Student: The starting design is a nanobody with this sequence: QVQLVESGGGLVQAGGSLRLSCAASGFNFSNPVFNWFRRAPGKEREFVAAIDWRGGSTFYTDSVQGRFTISRDHAKNTVSLQMNSLRPEDTAVYYCAALPLLLSLDLEYWGQGTRVTVSA

Its target is a peptidyl-prolyl cis-trans isomerase: MSNELQVVDIQPGNGKEVVKGALITTQYNGFLEDGTKFDSSYDRGRPFQCVIGTGRVIKGWDQGLMGMKVGGKRKLFVPAHLAYGDRQIGAHIKPNSNLIFEIELLEVLTRDD

Modelled complex:
Amino acid sequence: MSNELQVVDIQPGNGKEVVKGALITTQYNGFLEDGTKFDSSYDRGRPFQCVIGTGRVIKGWDQGLMGMKVGGKRKLFVPAHLAYGDRQIGAHIKPNSNLIFEIELLEVLTRDD
Amino acid sequence: QVQLVESGGGLVQAGGSLRLSCAASGFNFSNPVFNWFRRAPGKEREFVAAIDWRGGSTFYTDSVQGRFTISRDHAKNTVSLQMNSLRPEDTAVYYCAALPLLLSLDLEYWGQGTRVTVSA
């Protein structure tokens, strides 16, 4: 239905805020719309770290995590054009798949910290 | 460092078979996804097959369904593509690709490719 990113804060954070270019540390689960879990940092047994807002992760993350604060939990609905578009990724992510993420923010580091 | 090395390409007549192998090294990952892509002369790279490393689920593009089989060997850290009933349109350079962390666009690794030529 929606071709727009949807962002829902499940739990507000009270710590440092995500800004463009920050190094962030998260825990997350990724789901297809039918509930199939396609990815999880919890299943890998370690948090996922990335530079945010600079095109190093899918666009839905670069856009959807801005302003999130450490300690927060956020749910994203990511339309396919902000994820993998019409690509097949692995066995489960088919062309034009919308994705759902549940994300917990553990740490934000900036250059001037 | 992470490396993917393809082997097993060659020249084969239509109707023949080849088995491609992708040796993965330098990986410390729990559940990457592996893909085979191919690039025919003058065309863009296209998806061929995928396998989830841990669960073993597979997916194939329509044009190879029933003829190609992707598999993995955890002990050898390899992914293979068995190609049967080869056709001239299967002629391409075949690439192994791995996404150890799906979200990280910087961590998409590619082999250098192995050439498959199918003569009529």

How does the nanobody sit?

Tutor: All structures and binding outcomes here are computed predictions, not measurements. Numbering runs sequentially along each chain, without an antibody scheme.

In the binder's CDR3, Leu103 fills a hydrophobic pocket formed by target Tyr28, Phe48, Ile58, Trp61 and Phe101. Binder Asp106 and Glu108 form salt bridges with target Arg56 and Arg87, respectively. CDR2, helped by CDR1 and the framework, cradles the target loop from Gln88 to His92.

Student: With that as the parent sequence, is D52R/F59R/D106G favourable for binding?

Tutor: It is predicted to be strongly unfavourable. Binder Asp52 normally hydrogen-bonds to target Ala91 and His92, Phe59 lies against the same loop, and Asp106 pairs with target Arg56. The variant cannot be placed reliably, and no single substitution can be blamed.

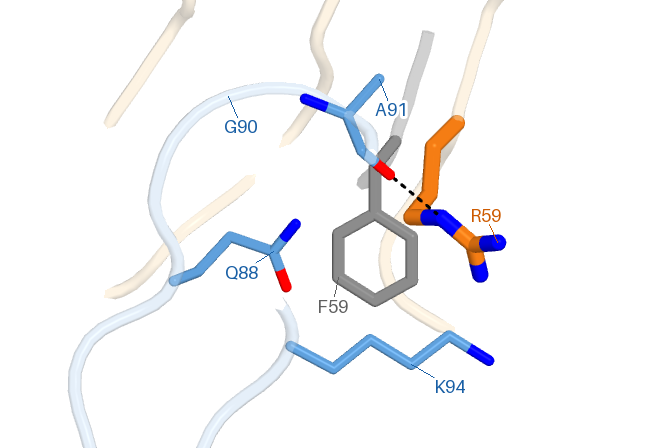
F59R beside target Gln88, Ala91 and Lys94, with the old side chain gray, the new orange and the target blue. Only one of the repeated predictions is pictured each time, with dashes for its possible hydrogen bonds; the text counts only contacts that most of the models share.

Student: Could F59L/L101D/L102Y boost affinity?

Tutor: No, it is expected to reduce it. Leu59 keeps the loop contacts and Tyr102 additionally reaches target Ile89 and Ile93, but Asp101 loses the leucine's packing against target Arg44. Burying a carboxylate beside target Phe48 may outweigh the gains.

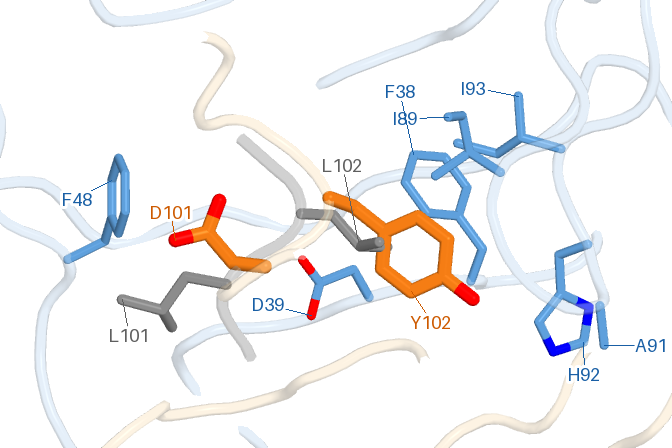
L102Y and L101D near target Phe38, Asp39, Phe48 and Ile89.

Student: How does A50F change binding?

Tutor: It sharply erodes predicted binding. Ala50 in CDR2 fits against target Gly90, where a phenyl ring probably lacks room. No convincing binding arrangement emerges.

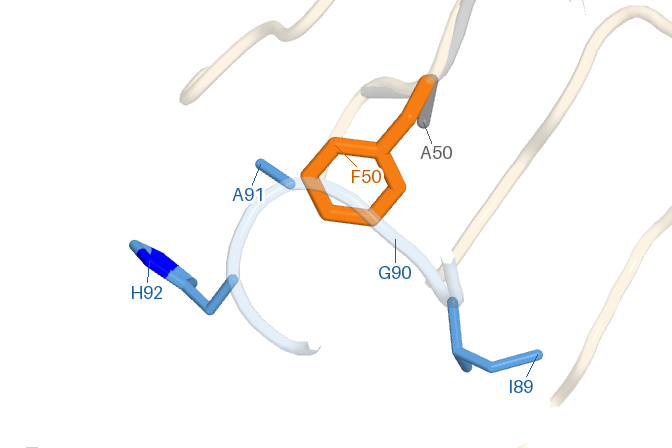
A50F laid onto the parent's pose, beside target Ile89 through His92.

Student: Would D52W/L103W/E108W make the binder better?

Tutor: Probably not; the prediction is far worse. Bulky tryptophans replace a hydrogen-bonding aspartate, the pocket leucine and a salt-bridging glutamate. Any could matter, and the resulting pose is uncertain.

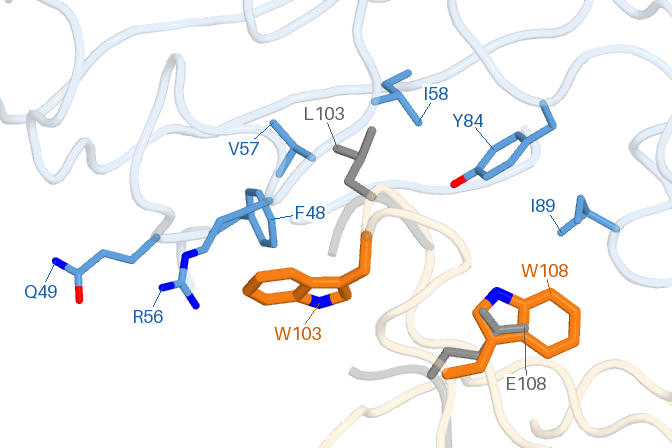
L103W and E108W with target Phe48, Arg56, Ile58 and Tyr84.

Student: Does T58F retain, exceed or fall short of the parent's binding?

Tutor: It is predicted to fall short. Either side chain only grazes target Ala91, but binder Asp52 loses its hydrogen bond to that residue's backbone, suggesting an indirect disturbance of CDR2.

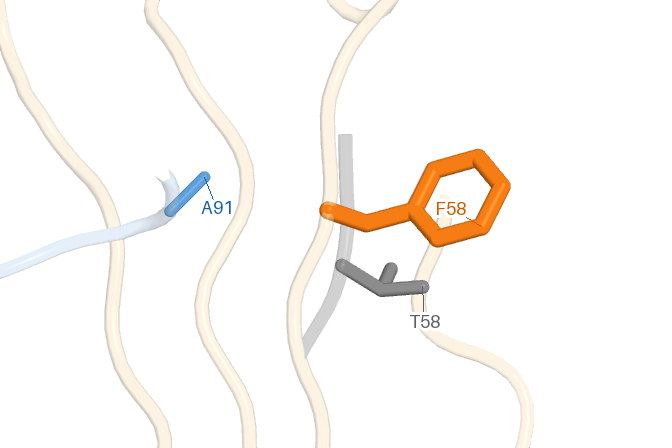
T58F near target Ala91.

Student: Is D52N/T58S/S104I favourable or unfavourable?

Tutor: Very unfavourable, as modelled. The variant neutralises Asp52 beside target His92, trims Thr58, and enlarges Ser104, which skims target Phe48 and Arg56. Without a dependable structure, the cause stays open.

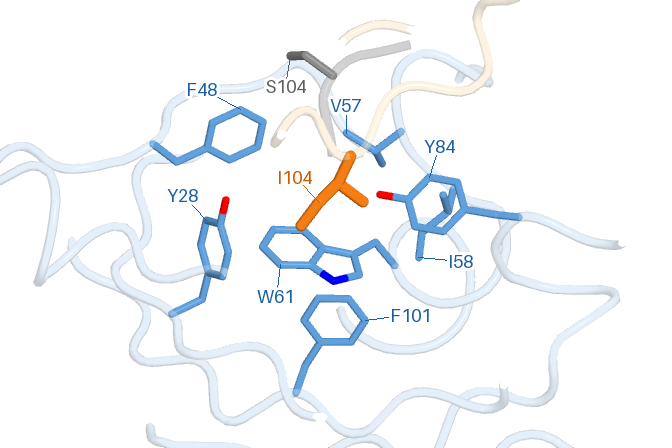
S104I with target Tyr28, Phe48, Ile58 and Trp61.

Student: Could N35S strengthen binding?

Tutor: Yes, predicted binding improves, and this becomes the parent sequence. Asn35 in CDR1 just brushes target Gly90, while serine makes no lasting target contact. The smaller residue may let its neighbours settle, though the contacts do not explain the gain.

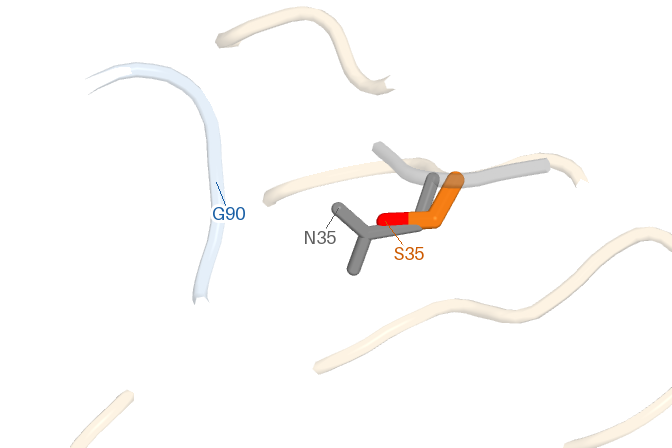
N35S near target Gly90.

Student: What does T58I/D106L/E108D do to binding?

Tutor: It is expected to erode it badly. Alongside the CDR2 substitution, it removes the charge facing target Arg56 and shortens the side chain reaching target Arg87. Both salt bridges may suffer, but the complex is too uncertain to tell.

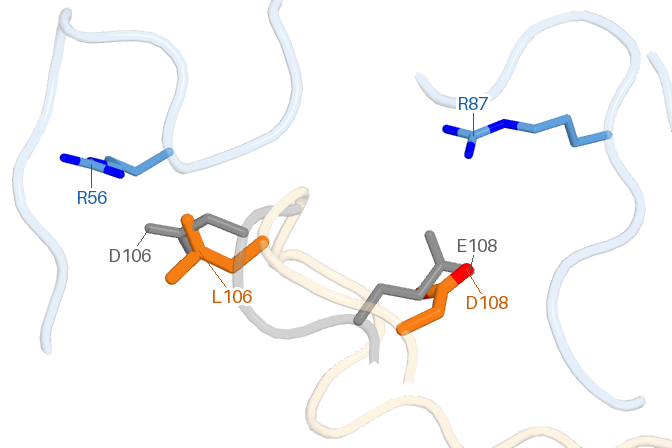
D106L and E108D with target Arg56 and Arg87.

Student: Would S57R improve the binder?

Tutor: Probably not; it models worse. Ser57 hardly meets the target, whereas arginine lies against target His92 and hydrogen-bonds to it. Binder Asp52 loses its own bond to that histidine, so the new contact may displace a more useful one.

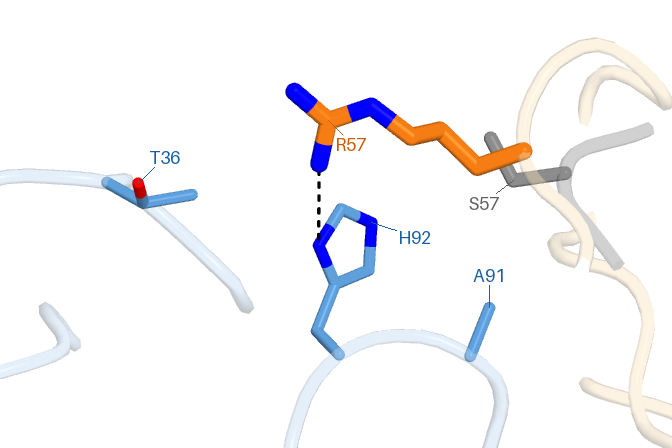
S57R near target Thr36, Ala91 and His92.

Student: How does A50E/L102I/S104Q compare with the parent sequence?

Tutor: Its computed binding falls far short, with no trustworthy pose. Glutamate could crowd target Gly90, as phenylalanine might. However, the altered branching beside target Phe38 and the longer side chain at binder position 104 could also contribute.

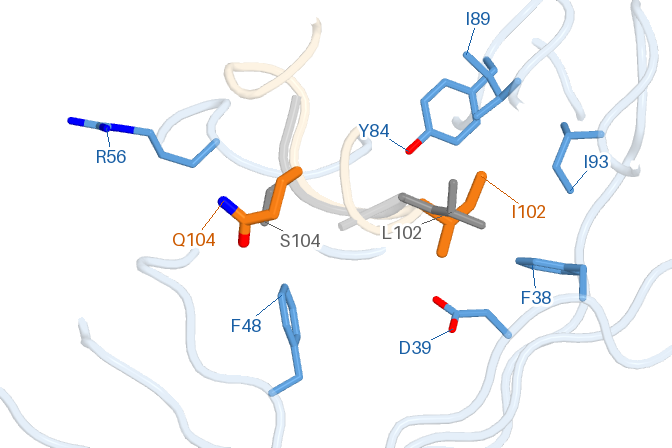
L102I and S104Q with target Phe38, Asp39, Arg56 and Tyr84.

Student: Is S30D/D52F/L103I favourable?

Tutor: No, the prediction is strongly unfavourable. Ser30 has little contact to lose, but phenylalanine cannot reproduce Asp52's hydrogen bond to target His92, and isoleucine reshapes the residue filling the pocket. The placement is unreliable, and these effects cannot be separated.

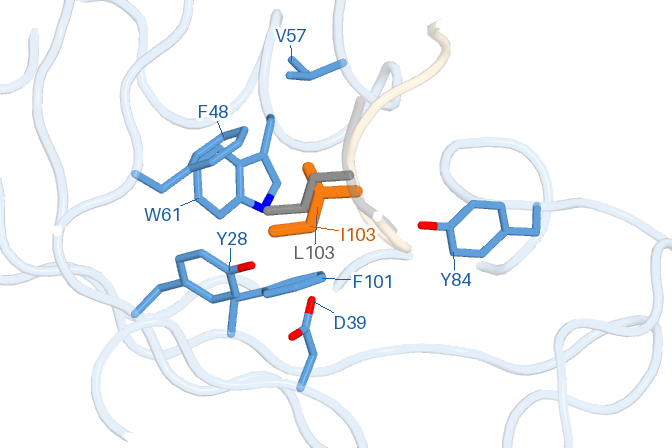
L103I with target Tyr28, Phe48, Trp61 and Phe101.

Student: Could L105Y raise affinity?

Tutor: No, predicted affinity drops. Leu105 touches target Val57 and Ile58 and shares a backbone hydrogen bond with target Arg56. Tyrosine keeps Ile58 and gains target Tyr84 but loses the other two, perhaps because its ring shifts CDR3.

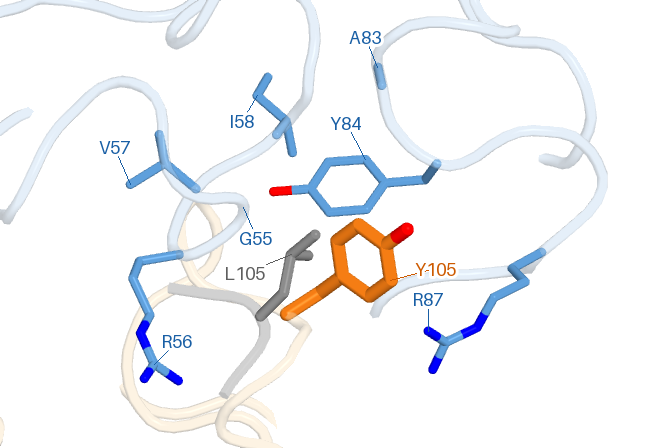
L105Y among target Arg56, Val57, Ile58 and Tyr84.

Student: How does E108D affect binding?

Tutor: It greatly weakens modelled binding. The salt bridge with target Arg87 dwindles to a glancing contact, and binder Leu101 leaves target Phe48. Aspartate has the same charge but one less methylene, so reach appears to matter.

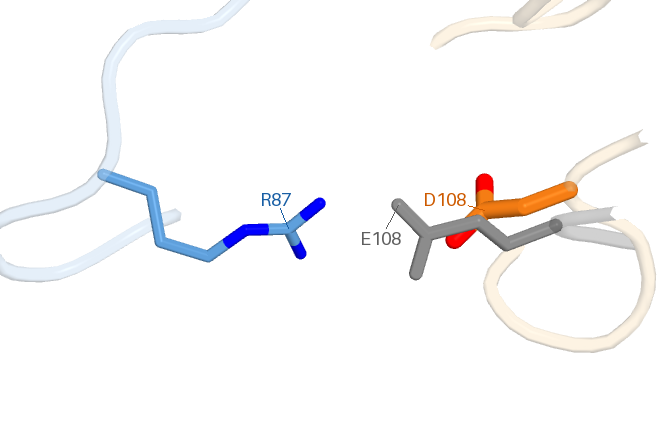
E108D beside target Arg87.

Student: Would L102N make a better binder?

Tutor: Probably not; it is predicted to be much worse. Leu102 rests against target Phe38 and Asp39, with its backbone bonded to target Tyr84. Short, polar asparagine may cover that surface poorly, though its own contacts are unresolved.

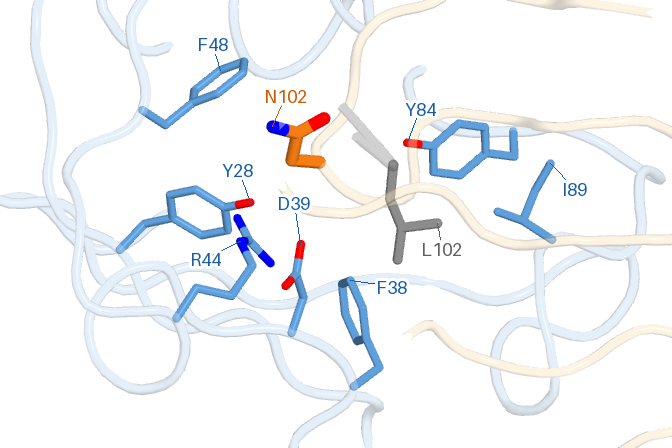
L102N with target Phe38, Asp39 and Tyr84.

Student: Does S30E/A50Y/F59Q match, exceed or trail the parent sequence?

Tutor: It trails far behind in the prediction and has no settled pose. Besides adding charge to CDR1, it puts bulk opposite target Gly90 and removes the ring lying against target Gln88, Ala91 and Lys94. Either CDR2 substitution could spoil the fit.

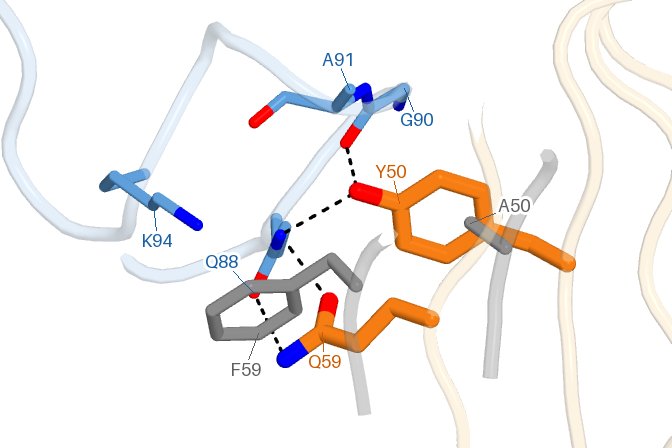
A50Y and F59Q with target Gln88, Gly90, Ala91 and Lys94.

Student: Is L102R favourable or unfavourable?

Tutor: It is predicted to be favourable, and joins N35S in the parent sequence. Arginine leaves target Phe38 but keeps the Asp39 packing and the backbone bond to Tyr84. Unlike asparagine, it offers a long chain and a positive charge, which may suit Asp39, although no salt bridge appears. Elsewhere, binder Arg54 gains a hydrogen bond to the backbone of target Asp43, while bonds to target His92 and Arg56 disappear.

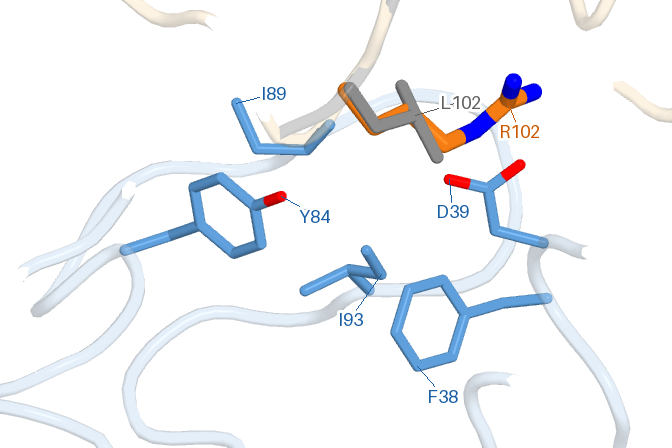
L102R near target Phe38, Asp39 and Tyr84.

Student: Could S30D/P100N/R102L boost binding?

Tutor: Yes, the predicted gain is large, and this becomes the parent sequence. Where Ser30 only grazes target Arg44, Asp30 forms salt bridges with both Arg44 and Arg46. Neighbouring binder Asn31 gains a hydrogen bond to target Asp39.

CDR3 also rearranges: the restored Leu102 takes over the pocket from Leu103, touching target Tyr28, Phe48, Trp61 and Phe101 and bonding backbone to backbone with Ile58. Pro100 has no persistent target contact and Asn100 merely brushes target Tyr84, so removing proline may help by freeing the backbone. No variant isolates that effect.

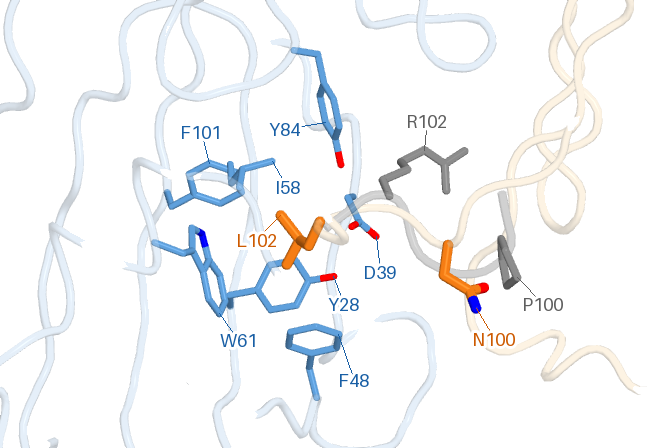
R102L and P100N with target Tyr28, Phe48, Trp61, Tyr84 and Phe101.

Student: How does P32A/R54N/L105D change binding?

Tutor: It leaves predicted binding about level, so the parent sequence stays. Position 32 makes no stable contact either way. Asp105 replaces packing against target Arg87 with a salt bridge, while Asn54 largely gives up target Arg44 and binder Asn31 loses its bond to Asp39. Gains and losses may cancel.

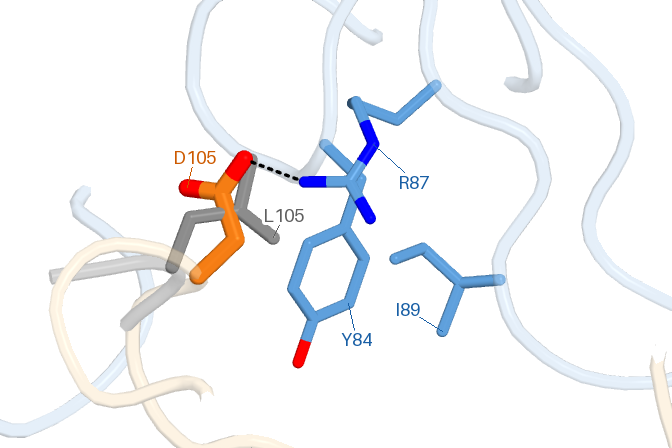
L105D near target Tyr84, Arg87 and Ile89.

Student: Which design is best overall?

Tutor: The one carrying S30D/N35S/P100N, predicted to bind far better than the start: QVQLVESGGGLVQAGGSLRLSCAASGFNFDNPVFSWFRRAPGKEREFVAAIDWRGGSTFYTDSVQGRFTISRDHAKNTVSLQMNSLRPEDTAVYYCAALNLLLSLDLEYWGQGTRVTVSA

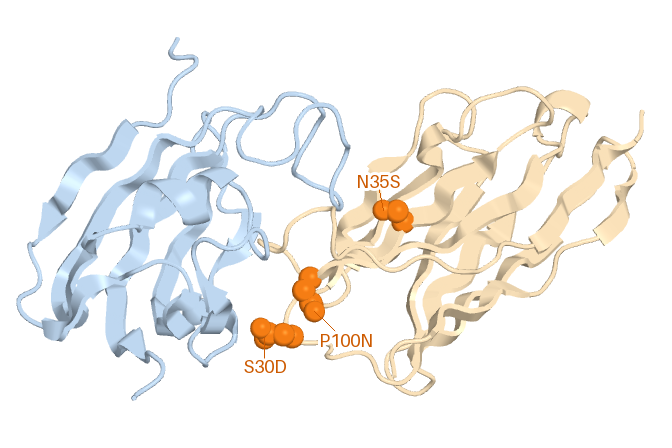
The final complex, with the target pale blue, the binder pale orange, and the S30D, N35S and P100N side chains as orange spheres.

Student: What does this target want from a binder?

Tutor: The predictions favour a leucine in the aromatic pocket, here Leu102, with CDR3 backbone hydrogen bonds to target Arg56, Ile58 and Tyr84. Around it, they favour acids that reach the target's arginines: Asp30 for Arg44 and Arg46, and the longer Glu108 for Arg87. Against the target's Gln88 to His92 loop, they favour small Ala50, hydrogen-bonding Asp52 and aromatic Phe59. Ser35, and possibly Asn100, seem to help indirectly.

They argue against bulk at binder positions 50 and 58, arginine at 57 and a shorter acid at 108. With Leu103 in the pocket, they also disfavour asparagine at 102 and tyrosine at 105. Weigh each new contact against whatever it displaces.